The target is 50S ribosomal protein L7ae from a Clostridiaceae bacterium.

Target sequence: MTAKHNKERPVEAEMTPKRVLSFIGLAAKAGKIVAGFDGVSMSIGQKTVKLVIIARDTSPGTAKKIESLCNNEHVPVYRFFEKDAIGDALGKSPKAIVAVTDDNFSKEIANKLDRLIRTMAE

Starting nanobody, numbered sequentially along the chain: QVQLQESGGGLVQPGGSLRLSCAASGSVSILDIRGWYRQAPGKQREPVAISYNKRPPSYAEPVKGRFTISRDNAQNKVYLQMNSLKPEDTAVYYCWLFSFELGRVSWGQGTQVTVSS

Folding the sequences together gives this model.
């Protein structure tokens, strides 16, 4: 018989997609999020973007265009979440692309995403 | 599908240096996250160094200041420069890659690093 050990996990250790999306919603309330292809493309050109998230169900053509802009402007990119999940986090319709325009929010969101990706390595 | 091939492992004395190389092919992108994990005998596989696109790399605490991860995007290679090696660095070192296109992790076969007198 195997023993249960659930109490060893720290309260703050588990990273979930819902926690990351909730934090993105906070950034949006703080005015630090741009959503949608046109707005994000313009913001990248204005050099205000610190991080981009492209929904996994974004069309390949749209994704490639944003990835190319980000590469040229040295903006980190994540392919993560679905359009519906991002839209819900922002209180809006489905969004293929979001940009974070604040350095501190960008670092926090990237760290949370990295933790999610590392759990996939386990 | 992604293929990863490590090279550069071997036997080295304490204080010595090694440079690991990992060549990636298949469904890979410069945006993909990649790096090195290691597994010592009887221990769980642990992250060593992770290279992100357009962000500073991350390092495990025991290797900070001694190991340096770098990329050659033109050749789809990632490197791990290991300096000031210690016996506790002895492990099989695995290249890994998270493919954004595939949404999953791929692993290399591993290369043995042994630090011993």
């Amino acid at each position: 018989m195997t023993a249960k050990h659930n109490k060893e996990r720290p309260v703050e250790a588990e990273m979930t997609p819902k926690r990351v999306l909730s934090f993105i919603g906070l950034a949006a309330k703080a005015g630090k999020i741009v959503a949608g292809f046109d707005g994000v493309s313009m913001s990248i050109g204005q050099k205000t973007v610190k991080l981009v998230i492209i929904a996994r169900d974004t069309s390949p053509g749209t994704a490639k265009k944003i990835e190319s802009l980000c590469n040229n402007e040295h903006v980190p990119v994540y392919r993560f979440f679905e359009k519906d999940a991002i839209g819900d986090a922002l209180g809006k319709s489905p969004k293929a692309i979001v940009a974070v325009t604040d350095d501190n929010f960008s670092k926090e969101i990237a760290n949370k995403l990295d933790r999610l990706i590392r759990t996939m390595a386990e | 599908q992604v293929q990863l091939q490590e090279s550069g492992g071997g036997l080295v004395q304490p204080g010595g240096s090694l440079r690991l190389s990992c060549a990636a092919s298949g469904s890979v992108s410069i945006l993909d996250i990649r790096g090195w994990y290691r597994q010592a005998p009887g221990k769980q596989r642990e992250p060593v160094a992770i290279s992100y696109n357009k962000r500073p790399p991350s390092y495990a605490e025991p290797v900070k200041g001694r190991f340096t991860i770098s990329r050659d995007n033109a050749q789809n290679k990632v490197y791990l420069q290991m300096n000031s090696l210690k016996p506790e660095d002895t492990a099989v070192y695995y290249c890994w890659l998270f493919s954004f296109e595939l949404g999953r992790v791929s692993w290399g076969q591993g290369t043995q690093v042994t630090v011993s007198s």

All structures and binding changes described here come from a computational model that scores predicted interfaces, and none is measured.

Trial 1 makes the swaps I33L in CDR1, I50A and Y52M in CDR2, and G103P in CDR3. Predicted affinity decreases sharply, and the starting design remains the running best. Of the original residues, Tyr52 makes the firmest contacts, lying against the target's Asp114 and hydrogen bonding to its Arg118. Methionine lacks the hydroxyl and ring of tyrosine, but the variant has no reliable modelled position on the target, so the loss cannot be traced to one swap.

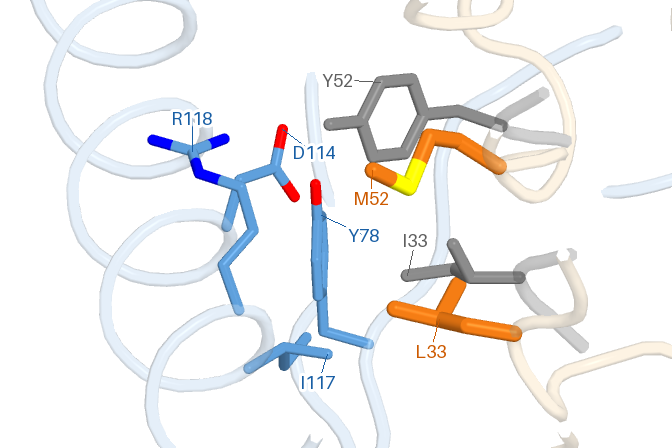
Y52M and I33L near target Tyr78, Asp114, Ile117 and Arg118, with old side chains in gray, new ones in orange and target residues in blue. Each close-up shows one of several predicted models, with close polar atoms joined by dashes; the text counts only contacts that most of the models share.

Trial 2 combines N53A in CDR2 with F98L, F100Y and G103Y in CDR3. The variant is far inferior by the score and is set aside. In the starting design, binder Phe98 covers the target's Ile117 and Met120, while binder Phe100 rests on its Tyr78 and Arg79. Altering both rings may disturb this packing, although the placement of the variant is too uncertain to tell.

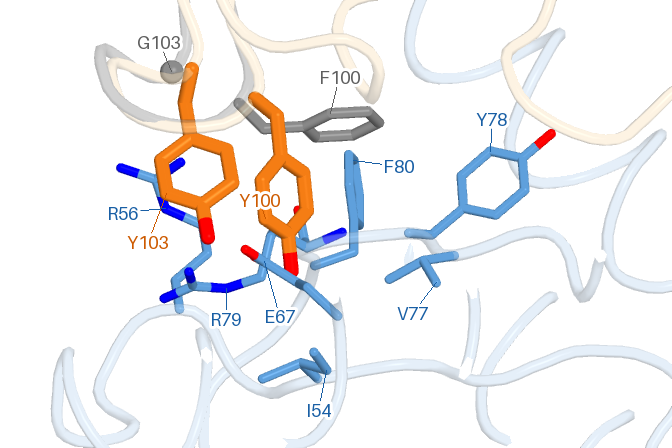
F100Y and G103Y, laid onto the earlier design's pose, near target Arg56, Tyr78, Arg79 and Phe80.

Trial 3 tests N53F alone. This design is expected to be a much stronger binder and becomes the running best. Binder Asn53 only grazes the target's Pro76, whereas phenylalanine spreads across Asn71, Pro76 and Val77, where a target helix leads through a loop into a strand. Binder Leu31 also gains contact with target Val77. The likely benefit, in this design, is that a large nonpolar ring covers proline and valine surface that the short amide leaves open.

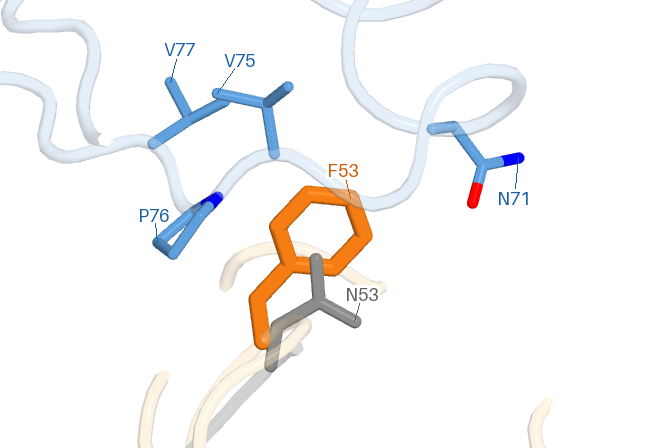
N53F beside target Asn71, Val75, Pro76 and Val77.

Trial 4 introduces Y52R in CDR2. Predicted affinity decreases steeply, so the N53F design stays in place. Like tyrosine, the arginine lies against the target's helical Asp114, and it adds a salt bridge to that residue, while binder Ile33 gains packing on target Ile117. However, the new positive charge also sits close to the target's Arg118. Repulsion may offset the salt bridge in this setting, though the contacts alone do not establish why the loss is so large.

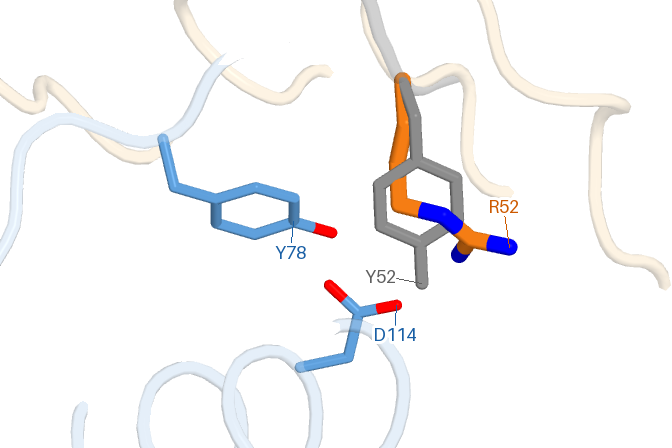
Y52R with target Tyr78 and Asp114.

Trial 5 makes the single CDR3 swap F100I. The result is expected to be a much weaker binder and is not kept. Binder Phe100 packs against the target's Tyr78, Arg79 and Ile117 and forms a backbone hydrogen bond to its Arg56. Isoleucine retains only the Tyr78 and Arg79 contacts. Binder Phe98 picks up target Phe80, but in CDR2, Phe53 and Lys54 both lose target Pro76, and Lys54 also loses target Val75. Hydrophobicity alone appears insufficient here: the longer, flat ring probably bridges the target's strand and helix in a way that a branched chain cannot.

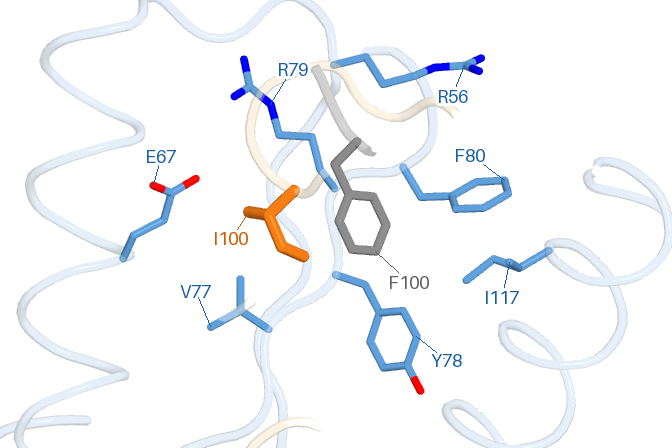
F100I among target Arg56, Tyr78, Arg79, Phe80 and Ile117.

Trial 6 applies I30Q, F53V, E101W and V105Y across the three CDRs. By the score it is greatly inferior, and the running best is unchanged. The swaps shrink the ring at binder position 53, replace Glu101, which has a backbone hydrogen bond to target Arg56, and enlarge Val105, which sits against target Met120 and Ala121. Lost packing or crowding could each contribute, but the model finds no dependable arrangement for the complex.

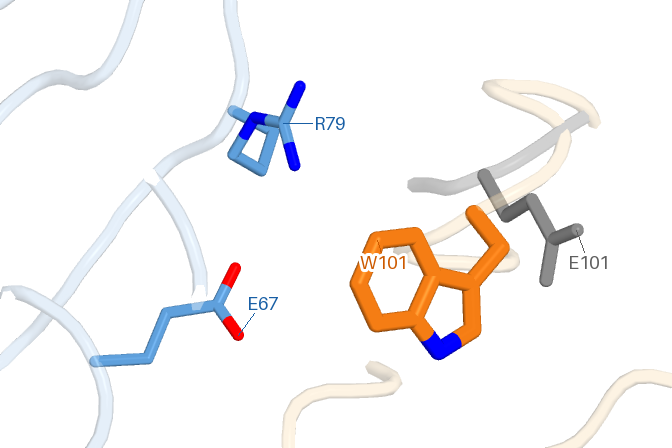
E101W, superimposed on the earlier design's pose, with target Glu67 and Arg79.

Trial 7 brings together F53L, K54Q, F100W and V105P. Predicted affinity again decreases by a wide margin, and the swaps are dropped. All of the replaced residues are in contact with the target, including Lys54, which hydrogen bonds to the target's Asn71 and His74 and runs along its Val75 and Pro76. With CDR2 and CDR3 changed together and the docking unresolved, the effect of each swap is unknown.

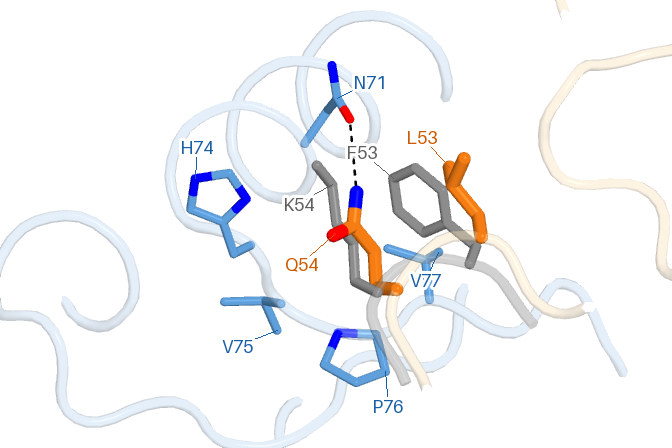
K54Q and F53L beside target Asn71, His74, Val75, Pro76 and Val77.

Trial 8 consists of L31F, F53T, R55W and G103A. A far weaker binder is predicted, and none of these is retained. In the running best, Arg55 of CDR2 packs against the target's Pro76 and Ala110, hydrogen bonds to its Tyr78 and forms a salt bridge with its Asp114. Tryptophan cannot supply that charge pairing. This is one plausible cause, but the other swaps and an uncertain binding mode leave it unproven.

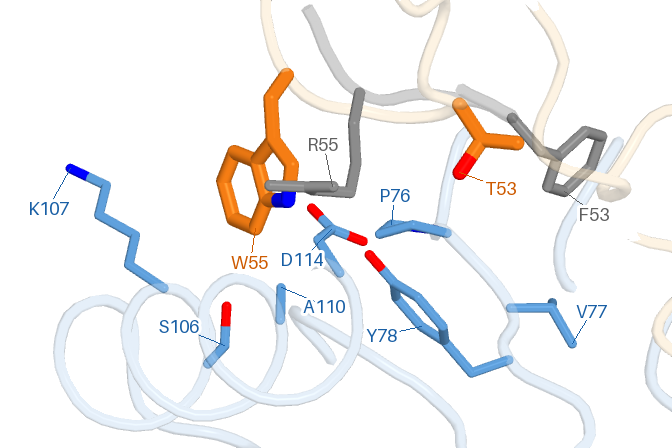
R55W and F53T near target Pro76, Val77, Tyr78, Ala110 and Asp114.

Trial 9 carries L31Y, Y52F, F100A and V105Q. It proves markedly inferior by the score and is discarded. Alanine removes the ring that binder Phe100 lays on the target's Tyr78, Arg79 and Ile117, and glutamine puts a polar group where binder Val105 meets the target's nonpolar Met120 and Ala121. A cost at position 100 would agree with trial 5, although the modelled complex is too ill-defined to confirm it.

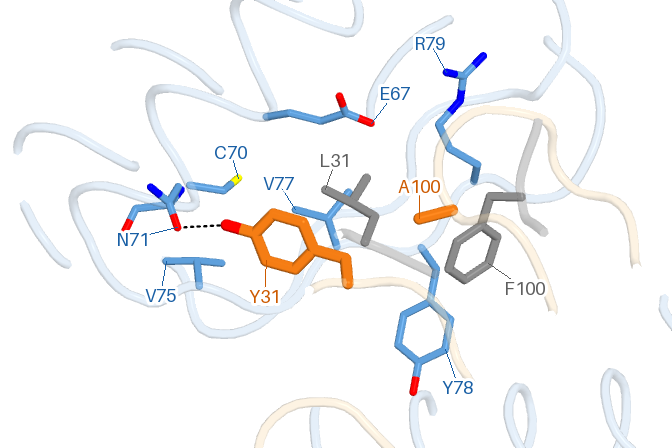
L31Y and F100A near target Glu67, Asn71, Val77, Tyr78 and Arg79.

Trial 10 tests I30V, L31P, F53Y and E101I. Predicted affinity decreases greatly, leaving the N53F design as the running best. Binder Pro31 only brushes the target's Glu67, where leucine packs against both Glu67 and Val77. Binder Tyr53 hydrogen bonds to target Asn71 but gives up the packing of phenylalanine, and binder Ile101 lacks the backbone hydrogen bond to target Arg56. The binder's Lys54 also loses target Val75 and Pro76, and its Arg55 loses target Ala110. New contacts from binder Ile50 and Tyr52 to target Arg118 apparently do not make up for this broad loosening.

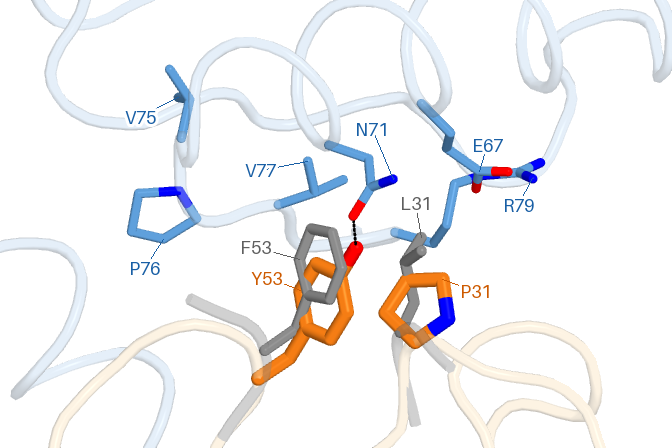
F53Y and L31P with target Glu67, Asn71, Pro76 and Val77.

Trial 11 joins F53Q, K54F and R55D in CDR2 with V105I in CDR3. The variant is expected to bind much more weakly and is not carried forward. Phenylalanine cannot reproduce the side-chain hydrogen bonding of binder Lys54, and aspartate at position 55 puts a negative charge where arginine pairs with the target's Asp114. Both are chemically reasonable sources of the loss, but there is no trustworthy predicted complex in which to check them.

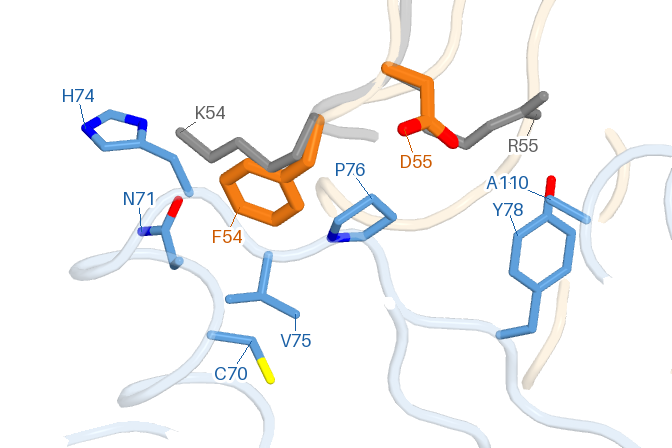
K54F and R55D, placed on the earlier design's pose, near target Asn71, His74, Pro76 and Tyr78.

Trial 12 makes the CDR1 swap L31I. Predicted affinity is essentially unchanged, and leucine is kept. Isoleucine packs against the same target residues, Glu67 and Val77. Elsewhere, binder Ile30 gains packing on target Asn71 while binder Trp96 loses target Ile117. The site seems indifferent to where an aliphatic side chain of this size branches.

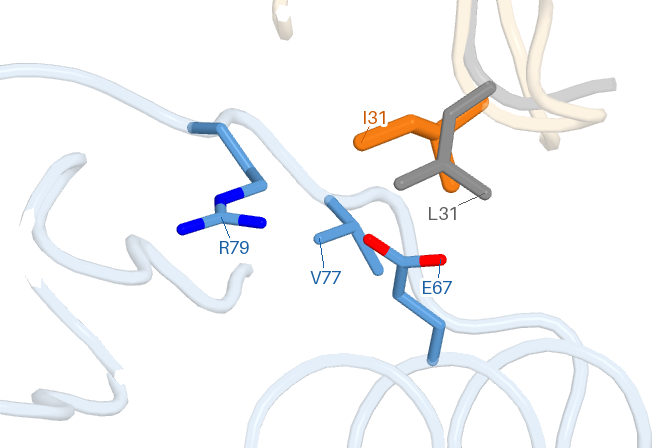
L31I against target Glu67, Val77 and Arg79.

Trial 13 tries L102G in CDR3. The score shows no appreciable difference, so the running best stands. Leucine and glycine each make only glancing contact with the target's Arg56, which suggests that this side chain contributes little to the interface.

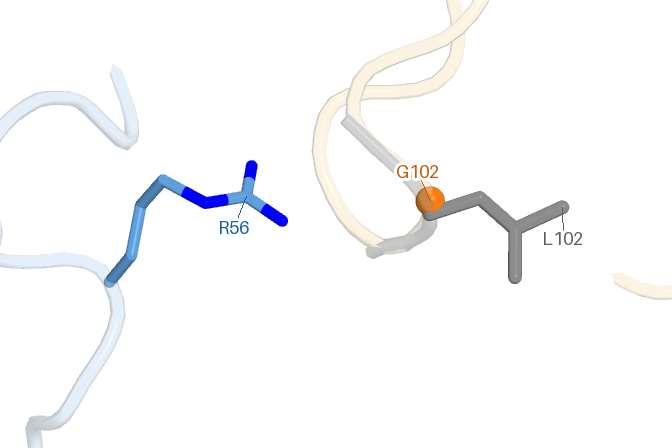
L102G near target Arg56.

Trial 14 combines Y52R and K54Q in CDR2 with L102E and G103F in CDR3. The design is superior by the score and becomes the running best, carrying these swaps along with N53F. Binder Gly103 scarcely reaches the target, whereas Phe103 packs against its Arg56, Phe80 and Met120. Binder Gln54 preserves the hydrogen bonds to target Asn71 and His74 without a charge, and binder Glu102 makes no persistent contact. Binder Arg52 again pairs with target Asp114 while lying near target Arg118.

The predicted gain comes despite the loss of packing from binder Arg55 to target Ala110 and from binder Trp96 to target Ile117, and of the backbone hydrogen bond from binder Phe100 to target Arg56. The added ring is an attractive explanation, but no variant isolates it. Because Y52R alone is strongly unfavorable in trial 4, its effect either depends on its neighbors or is outweighed here.

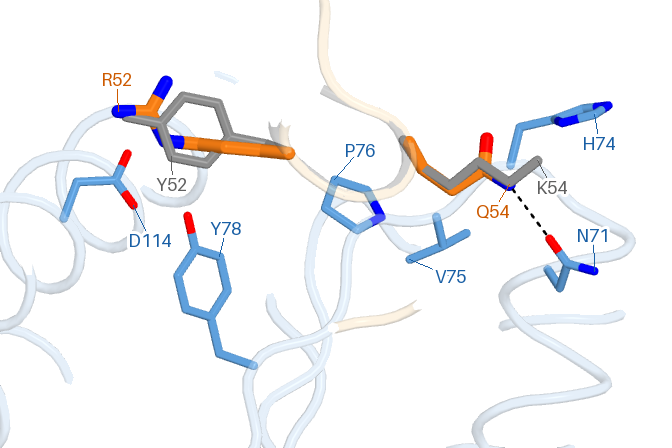
K54Q and Y52R with target Asn71, His74, Val75, Pro76, Tyr78 and Asp114.

Trial 15 introduces F53D. The variant is expected to bind about as well as the running best, which retains phenylalanine. Aspartate gives up the packing on the target's Asn71, Pro76 and Val77, keeping only a faint touch on Pro76. Meanwhile, binder Trp96 gains target Ile117 and Ala121, and binder Arg52 loses both its packing on target Asp114 and its closeness to target Arg118. These shifts may compensate for the missing ring. The large predicted benefit of phenylalanine in trial 3 therefore seems to depend on the surrounding sequence.

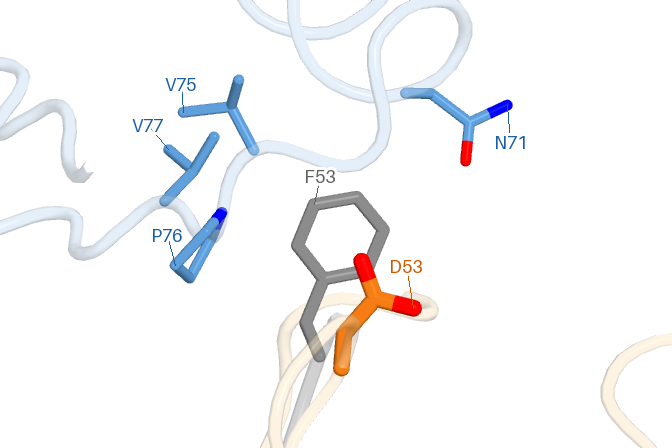
F53D beside target Asn71, Val75, Pro76 and Val77.

Trial 16 tests R104S in CDR3. Predicted affinity holds level, and the swap is not adopted. Neither arginine nor serine has a lasting contact with the target, which probably explains why removing the charge matters so little.

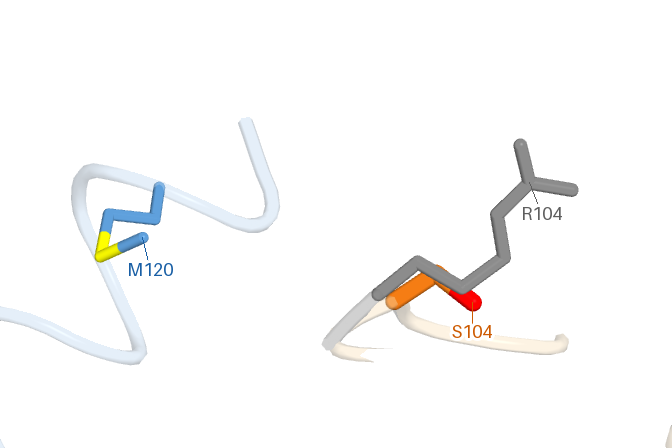
R104S with target Met120.

Trial 17 makes L31Y on its own. It is neither superior nor inferior by the score to any real degree, and Leu31 remains. Leucine packs against the target's Glu67, Val77 and Arg79; tyrosine trades Arg79 for Asn71 and hydrogen bonds to the Glu67 backbone. The binder's Arg55 regains target Ala110 and its Trp96 meets target Ile117 and Ala121, but its Gln54 loses the hydrogen bonds to target Asn71 and His74. The gains and losses appear to cancel.

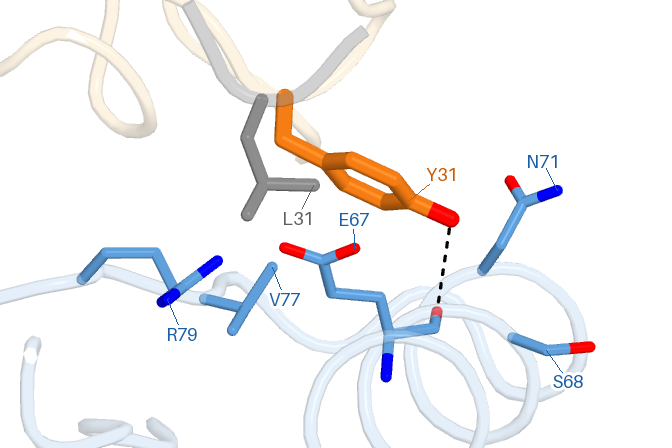
L31Y near target Glu67, Ser68, Asn71, Val77 and Arg79.

Trial 18 makes the CDR2 swap R55K. This design is expected to be a weaker binder, and arginine is retained. Lysine keeps the packing on the target's Pro76 and the salt bridge to its Asp114, but loses the hydrogen bonds to its Tyr78 and Asn111. Positive charge is thus apparently only part of the requirement, since arginine's broad guanidinium group can engage several partners at once.

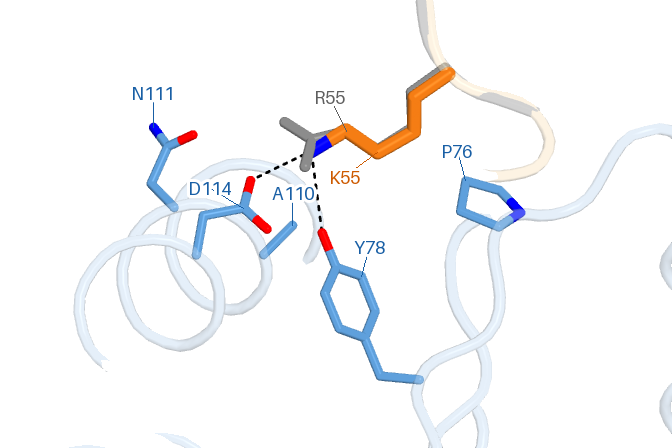
R55K among target Pro76, Tyr78, Ala110, Asn111 and Asp114.

The overall best is the design from trial 14, which differs from the start by Y52R, N53F, K54Q, L102E and G103F. Its interface is modelled with confidence, and its predicted affinity is far higher than that of the starting nanobody.

Final sequence: QVQLQESGGGLVQPGGSLRLSCAASGSVSILDIRGWYRQAPGKQREPVAISRFQRPPSYAEPVKGRFTISRDNAQNKVYLQMNSLKPEDTAVYYCWLFSFEEFRVSWGQGTQVTVSS

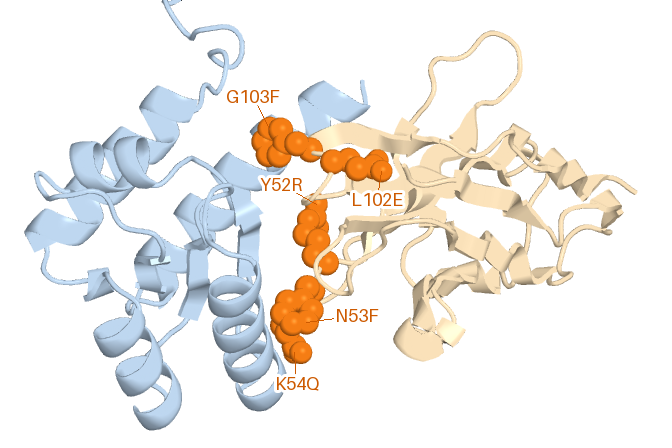
The whole final complex, with the target in pale blue, the binder in pale orange and the side chains that differ from the start as orange spheres.

Against this target, the predictions favor a binder that covers the loop and strand from His74 to Phe80 together with the helix from Asn111 to Ala121. The clearest preferences are for phenylalanine at binder position 100, spanning target Tyr78, Arg79 and Ile117, and arginine at binder position 55, linking target Tyr78, Asn111 and Asp114. Phenylalanine at position 53 is favored over asparagine for covering target Pro76 and Val77, although aspartate does about as well in the final background.

The best design also places a hydrogen-bonding side chain at binder position 54 beside target Asn71 and His74, and a ring at position 103 against target Arg56, Phe80 and Met120, though neither is tested alone. The binder's Ile33, Phe98, Val105 and framework Trp107 supply nonpolar cover for the target's Ile117, Met120 and Ala121. Binder position 31 accepts leucine, isoleucine or tyrosine, and positions 102 and 104 show little preference among the residues tried.

The predictions argue against trading the ring at binder position 100 for a smaller aliphatic chain, replacing Arg55 even with lysine, or adding arginine at position 52 on its own, where it lies near the target's Arg118. They also counsel caution in replacing several well-packed residues at once, which usually leaves no reliable modelled complex.